Editing a minibinder against an Olsenella plasmid stabilization protein

A tyrosine in a loop between two helices is the landmark of this site on the target, a plasmid stabilization system protein from Olsenella. The sequence used may be just one domain of the protein, and the binder is an 80-residue minibinder.

Target: MPSTRGSHGMARLLFAEQFIDDAEAIYTPRLASRLERILRMVESFPLSGSSDLPDSIRRVHGDGTRKCSLPPFDLIYEYDEKDDAVTLMGIIPQRRMW

Starting binder: QNPEDRLTPAQRAATAARIKELYKRIKADPAPKASTVVDVINMIKELNRRSGYLTTEEFYIYLELFQIAHRAAIREALAQ

Computed backbone of the complex, before any changes:
Amino acid sequence: MPSTRGSHGMARLLFAEQFIDDAEAIYTPRLASRLERILRMVESFPLSGSSDLPDSIRRVHGDGTRKCSLPPFDLIYEYDEKDDAVTLMGIIPQRRMW
Amino acid sequence: QNPEDRLTPAQRAATAARIKELYKRIKADPAPKASTVVDVINMIKELNRRSGYLTTEEFYIYLELFQIAHRAAIREALAQ
Repeated sequence: MPSTRGSHGMARLLFAEQFIDDAEAIYTPRLASRLERILRMVESFPLSGSSDLPDSIRRVHGDGTRKCSLPPFDLIYEYDEKDDAVTLMGIIPQRRMW
Repeated sequence: QNPEDRLTPAQRAATAARIKELYKRIKADPAPKASTVVDVINMIKELNRRSGYLTTEEFYIYLELFQIAHRAAIREALAQ
């Protein structure tokens, strides 16, 4: 069933250990501020990310998987509409996505 | 998934409050030890693992502490 749009407050953010490790590996102060903006966007609009992902990513993470651009990376997350929860799964270089 | 690893809501709240207190102490210290900052970073990683989530504030604290730890490590290497 589709989730309610327009009345959504903020989704709960869950951080997978792989996402934490990825963030550590690529951290810079500039990346951190850009990441903050993306996380705020995903909290408010969890369906805004693209579901256009390689099959290799979709097979590992499932059908609820979406991405947001964070050049030169893509941020990978899953949204569970039932629980209104976003799980941040990883940060992958864009040239490695495809 | 080990049930004994899970935090109750009260345990999570207490752990999160302790992390925030330690973060404030690190921010007030002009030259915190890298090991002290890394210990708090590891507490946040454990909070995430044992509760299954971080709040956005907790994640931002984590990112800032990572930067502080990096600077502390450089400072300590240069002071040798």

That tyrosine is target Y27. The site also offers hydrophobic side chains, including F15, F19, I20, A23, I26, L35 and L39, and acidic ones, including D21, E24 and E36. All structures and outcomes here come from comparing computer predictions, and none is measured.

Each step makes one edit to the incumbent, the best design so far. The first incumbent is the starting binder, which cannot be placed reliably on the target.

Step 1. What does G52E do, putting glutamate in a binder loop where the glycine has no assignable contacts?

Prediction: Predicted affinity is essentially unchanged. The binder still has no dependable placement, so there are no contacts to interpret, and G52 stays.

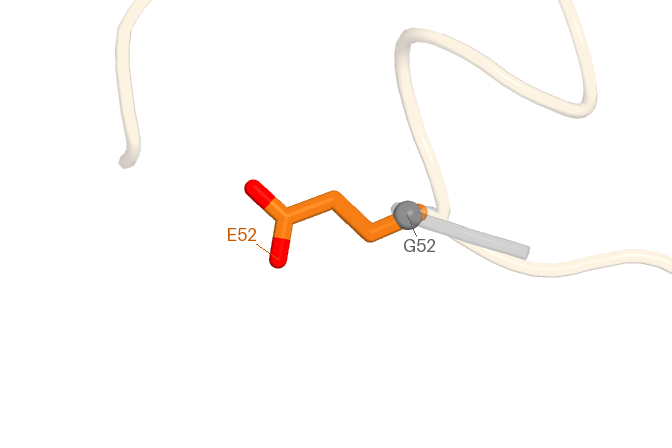
Binder edit G52E, with the old residue gray and the new one orange; target residues are blue in close-ups, but none is near enough to be drawn here. Only one of the repeated predictions is pictured each time, with dashes for its possible hydrogen bonds; only those that persist from model to model count as bonds in the text.

Step 2. What follows from F59H in the binder's third helix, where the phenylalanine's partners are likewise unknown?

Prediction: Predicted binding is weaker, and the placement remains uncertain. Histidine is smaller and more polar than phenylalanine, so hydrophobic bulk may matter here. F59 stays.

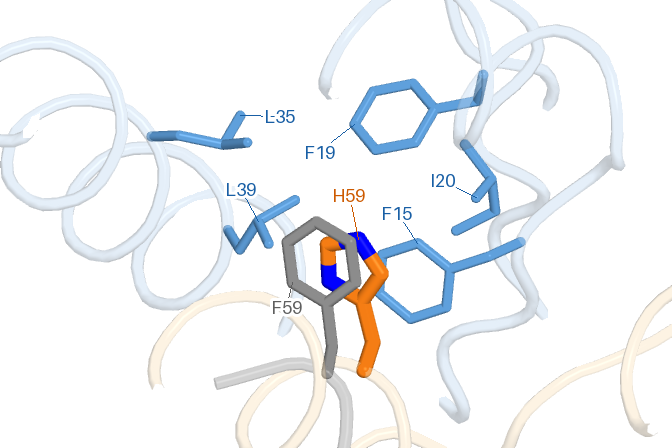
Binder edit F59H, with target F15, F19, I20, L35 and L39.

Step 3. How does the design respond to N48R, which replaces an asparagine of undefined contacts in its second helix?

Prediction: Predicted affinity decreases. With no trustworthy model of the complex, the cost of the long, positively charged arginine goes unexplained. The edit is dropped.

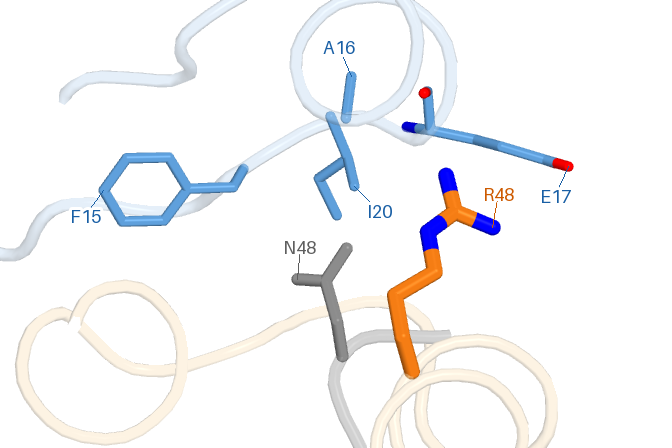
Binder edit N48R, with target F15, A16, E17 and I20.

Step 4. What happens with T55D, in the binder loop leading into the third helix, where threonine has no known partner?

Prediction: Predicted affinity increases, and T55D enters the incumbent. The binder now takes a definite position, although D55 only grazes target F15. So slight a contact does not explain the gain. Aspartate may instead steady the loop or the start of the helix, where a negative charge is often favorable.

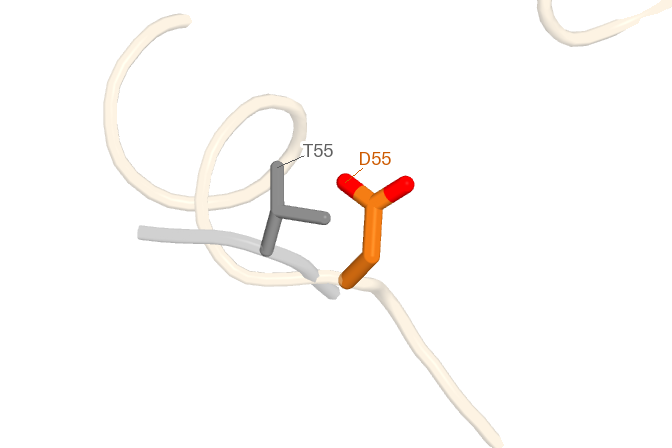
Binder edit T55D, with no target residue close enough to be drawn.

Step 5. Binder F59 now lies among target F15, F19, I20, A23, L35 and L39. What is the effect of F59S?

Prediction: Predicted binding is far weaker, and the binder loses its defined position. Serine probably leaves this hydrophobic hollow unfilled. Together with the histidine result, this suggests a need for a large nonpolar side chain, and F59 is retained.

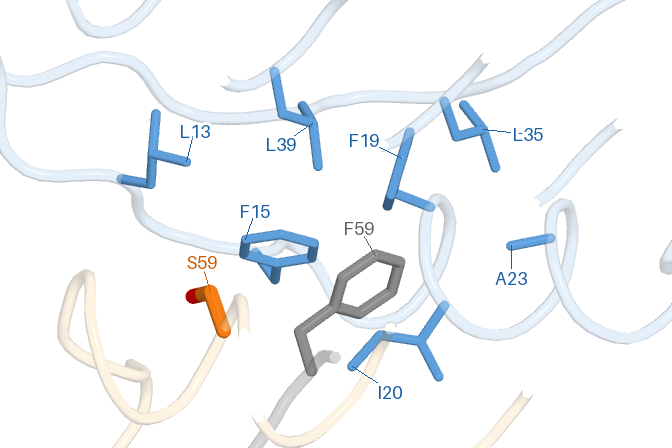
Binder edit F59S, with target L13, F15, F19, I20, A23, L35 and L39.

Step 6. One helical turn along, binder L63 rests against target I26 and L35. How does L63T fare?

Prediction: Predicted affinity decreases sharply, and no reliable complex emerges. Threonine is shorter and partly polar, so it likely cannot cover the nonpolar surface that leucine reaches. The incumbent stands.

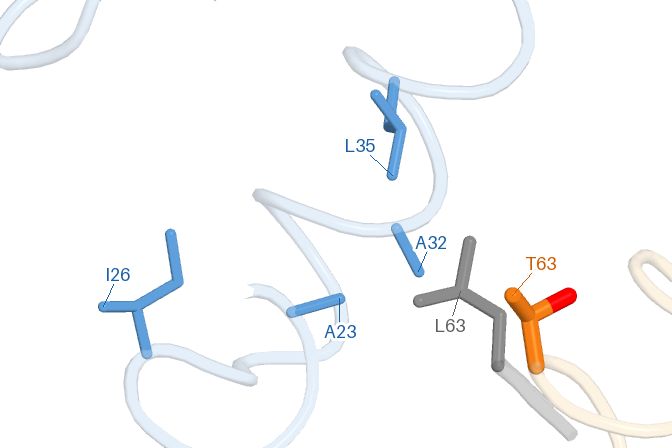
Binder edit L63T, with target A23, I26, A32 and L35.

Step 7. Y53, in the binder loop, only brushes target F15. What does Y53K bring?

Prediction: The result is much weaker predicted binding, with the placement no longer clear. The faint contact does not account for so large a loss. The ring may support the loop's shape, or a positive charge may be unwelcome there. Y53 stays.

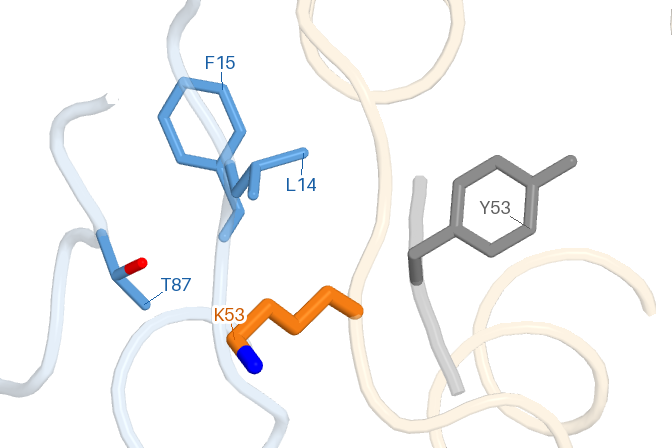
Binder edit Y53K, with target L14, F15 and T87.

Step 8. Binder H70, farther along the third helix, lies against target Y27. What comes of H70L?

Prediction: There is a large decrease in predicted affinity, and the variant cannot be positioned with confidence. Leucine has neither histidine's flat ring nor its polar nitrogens, either of which may suit the tyrosine and its surroundings. H70 is kept.

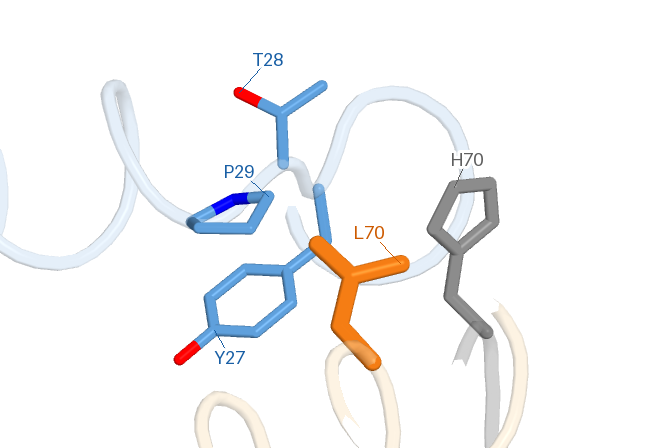
Binder edit H70L, with target Y27, T28 and P29.

Step 9. From the binder's second helix, K45 forms a salt bridge with target E24. What does K45I do?

Prediction: Predicted binding becomes far weaker, leaving no dependable arrangement of the chains. Isoleucine cannot pair with a carboxylate, so the missing charge attraction is the likely cause. The edit is set aside.

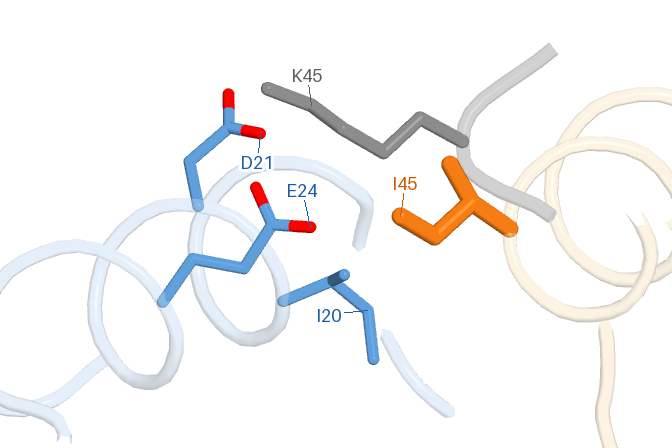
Binder edit K45I, with target I20, D21 and E24.

Step 10. Binder loop residue L54 leans on target I20. How does L54M compare?

Prediction: Predicted binding is far stronger, and L54M joins T55D in the incumbent. M54 still meets target I20, while binder F59 gives up its own contact with that residue. The flexible, unbranched methionine may let the surfaces settle together more comfortably, though the contacts alone do not explain the size of the gain.

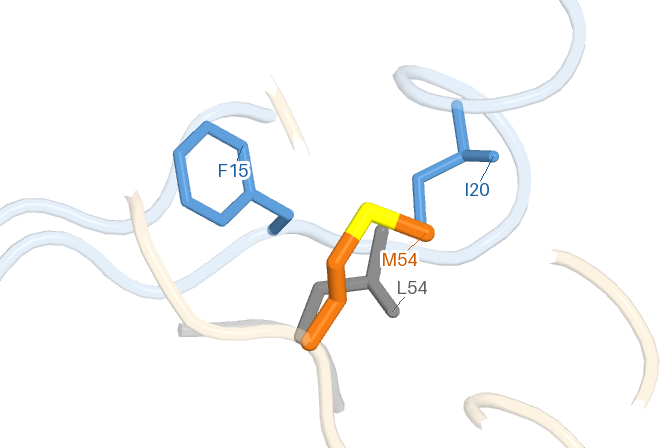
Binder edit L54M, with target F15 and I20.

Step 11. F66, in the binder's third helix, sits against target E24. What follows from F66I?

Prediction: Predicted affinity increases, so F66I is carried forward too. I66 keeps the contact with target E24 and also reaches Y27, while binder Y62 gains a hydrogen bond to target E24. A plausible reading is that the smaller hydrophobic side chain fits beside the target's tyrosine and leaves room for that bond to form.

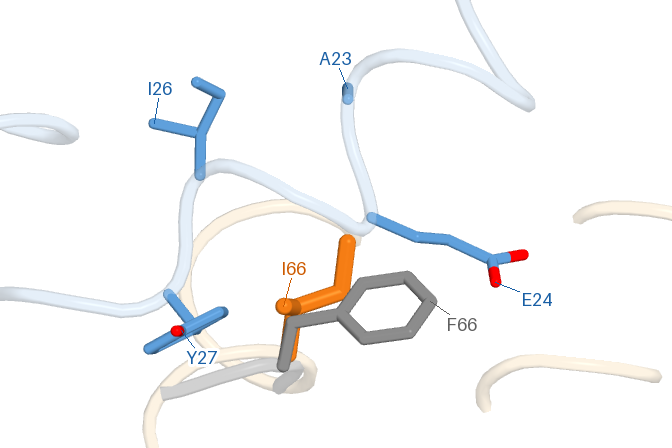
Binder edit F66I, with target A23, E24, I26 and Y27.

Step 12. Back in the binder loop, D55 makes only glancing contact with target F15. What happens with D55I?

Prediction: Predicted affinity decreases greatly, and D55 stays. I55 skims target F15 just as lightly, but contacts shift along the third helix. Binder L63 trades target L35 for Y27, binder Q67 leaves target T28, and binder H70 leaves target Y27. Since aspartate outperforms both threonine and isoleucine, its charge or unbranched beta carbon may favor a loop shape that aligns this helix.

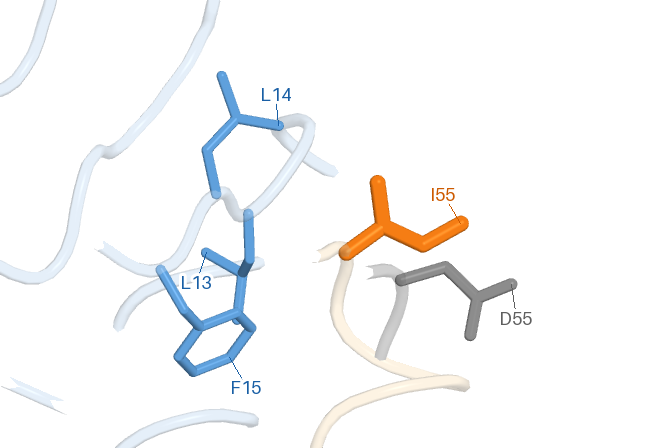
Binder edit D55I, with target L13, L14 and F15.

Step 13. N48, in the binder's second helix, presses on target I20. What is the effect of N48S?

Prediction: Predicted binding holds about level, and the incumbent keeps N48. Serine hardly reaches target I20, which suggests that this contact contributes little. A small polar residue seems sufficient, whereas the bulky, charged arginine is unfavorable in the starting binder.

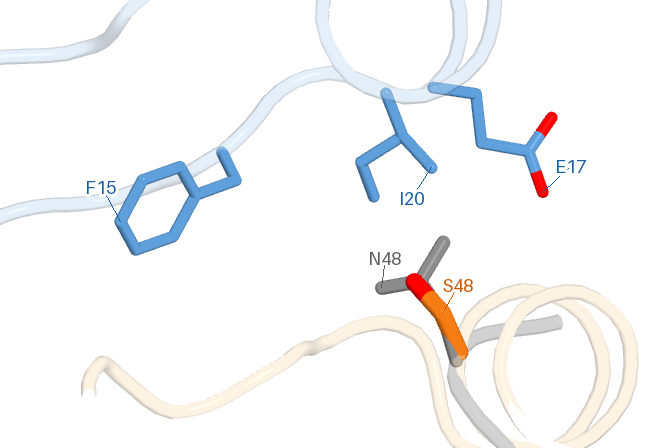
Binder edit N48S, with target F15, E17 and I20.

Step 14. In the present incumbent, binder K45 makes salt bridges with target D21 and E24. How does K45A fare?

Prediction: Predicted binding is much weaker. Alanine makes no lasting contact with the target, and binder Q67 also loses touch with target T28. Isoleucine and alanine differ in size yet both cost heavily, which points to lysine's charge and reach as the useful features. K45 remains.

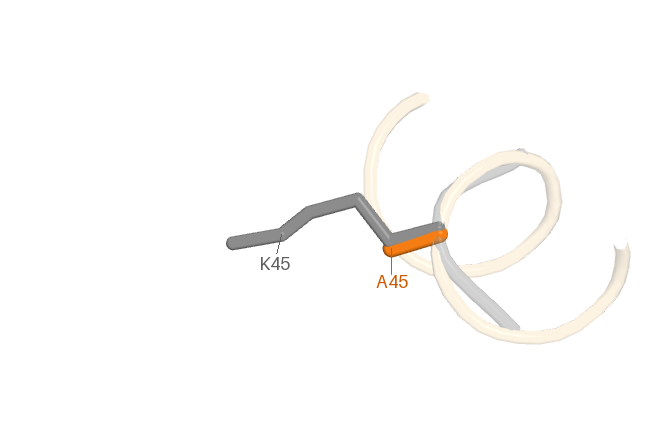
Binder edit K45A, with the old binder laid onto the new pose and no target residue near enough to be drawn.

Step 15. Binder I66 nestles against target E24 and Y27. What does I66E bring?

Prediction: A steep decrease in predicted affinity follows, and the binder's position becomes uncertain. Glutamate would put a negative charge beside target E24 and offer Y27 less nonpolar surface, and both effects probably hurt. The edit is not kept.

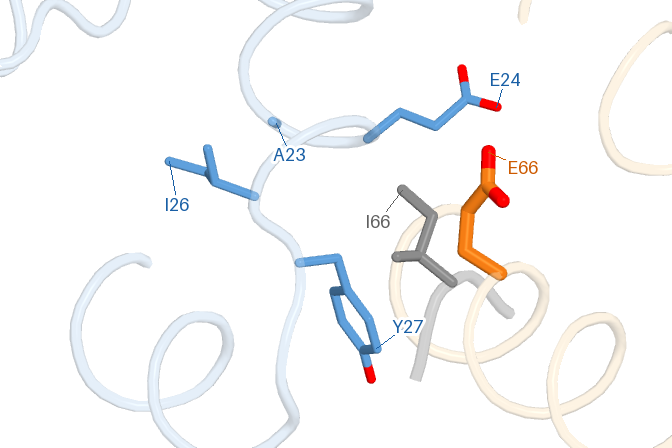
Binder edit I66E, with target A23, E24, I26 and Y27.

Step 16. Y60, in the binder's third helix, lies across target E36 and L39. What comes of Y60I?

Prediction: Predicted affinity stays about the same. I60 touches target E36 but no longer L39, so the ring's extra reach appears dispensable, perhaps because binder F59 also covers L39. The incumbent retains Y60.

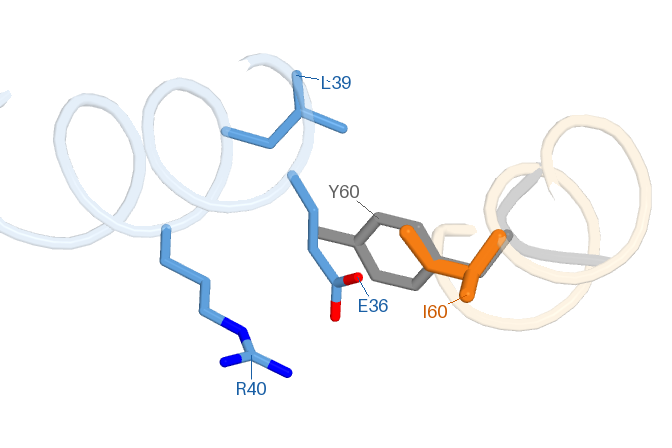
Binder edit Y60I, with target E36, L39 and R40.

Step 17. With binder I66 still against target E24 and Y27, what does I66L, an exchange of isomers, do?

Prediction: Predicted binding is far weaker, and I66 stays. L66 holds on to target Y27 but not E24. Elsewhere, binder K45 loses its salt bridge to target D21, binder N48 parts from target I20, and binder F59 from target A23. New contacts join binder K45, R49 and Y53 to target E24, E17 and L14, respectively. Moving the side chain's branch point seems to shift the whole interface, suggesting that shape matters here as well as hydrophobicity.

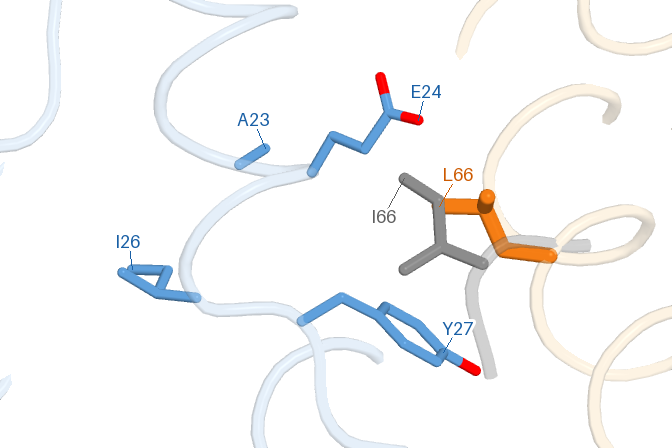
Binder edit I66L, with target A23, E24, I26 and Y27.

Step 18. Binder H70 still rests on target Y27. How does H70Y compare?

Prediction: Predicted affinity decreases by a wide margin, with no reliable placement, so H70 stays. An aromatic ring alone is apparently not enough. Given the leucine result, histidine's particular mix of compact shape and polarity may be what suits this spot.

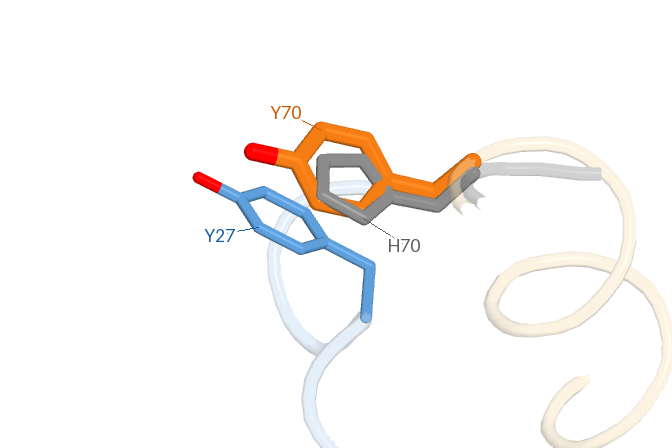
Binder edit H70Y, with the variant laid onto the earlier design's pose and target Y27 drawn.

The best design overall is the incumbent from step 11, carrying L54M, T55D and F66I. Its predicted binding is far stronger than that of the starting binder, and its interface is modelled with confidence.

Final binder: QNPEDRLTPAQRAATAARIKELYKRIKADPAPKASTVVDVINMIKELNRRSGYMDTEEFYIYLELIQIAHRAAIREALAQ

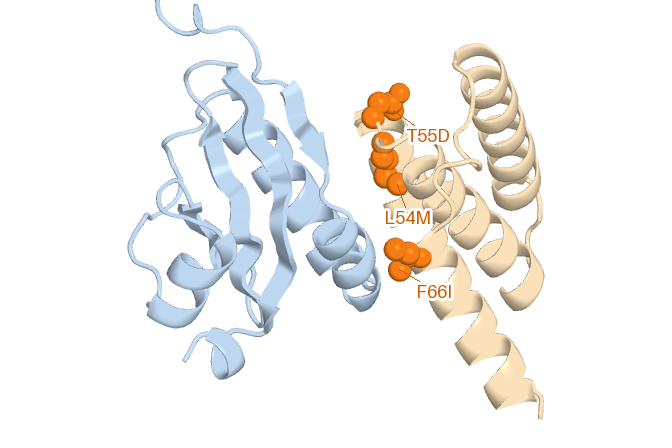
The whole final complex, with the target pale blue, the binder pale orange and the side chains changed by L54M, T55D and F66I as orange spheres.

The predictions favor a binder that lays a helix from the target's hydrophobic hollow to its tyrosine loop. Binder position 59 calls for a large nonpolar side chain, with phenylalanine meeting target F15, F19, A23, L35 and L39, and leucine at 63 adds cover over target L35. Around target Y27, the preferred binder residues are isoleucine at 66 and histidine at 70. Binder Q67 touches target Y27, T28 and A32, and binder Y62 hydrogen bonds to target E24 and the backbone of I20, although no edit tests either position.

Beside that helix, the predictions favor lysine at binder position 45 to pair with target D21 and E24. In the binder loop, they favor methionine at 54 against target I20, along with tyrosine at 53 and aspartate at 55, which matter despite scarcely touching the target. Binder positions 48 and 60 are more forgiving, accepting serine and isoleucine respectively. The changes to avoid, by these predictions, are smaller polar residues at 59 or 63, loss of the charge at 45, lysine at 53, isoleucine at 55, glutamate or even leucine at 66, and leucine or tyrosine at 70.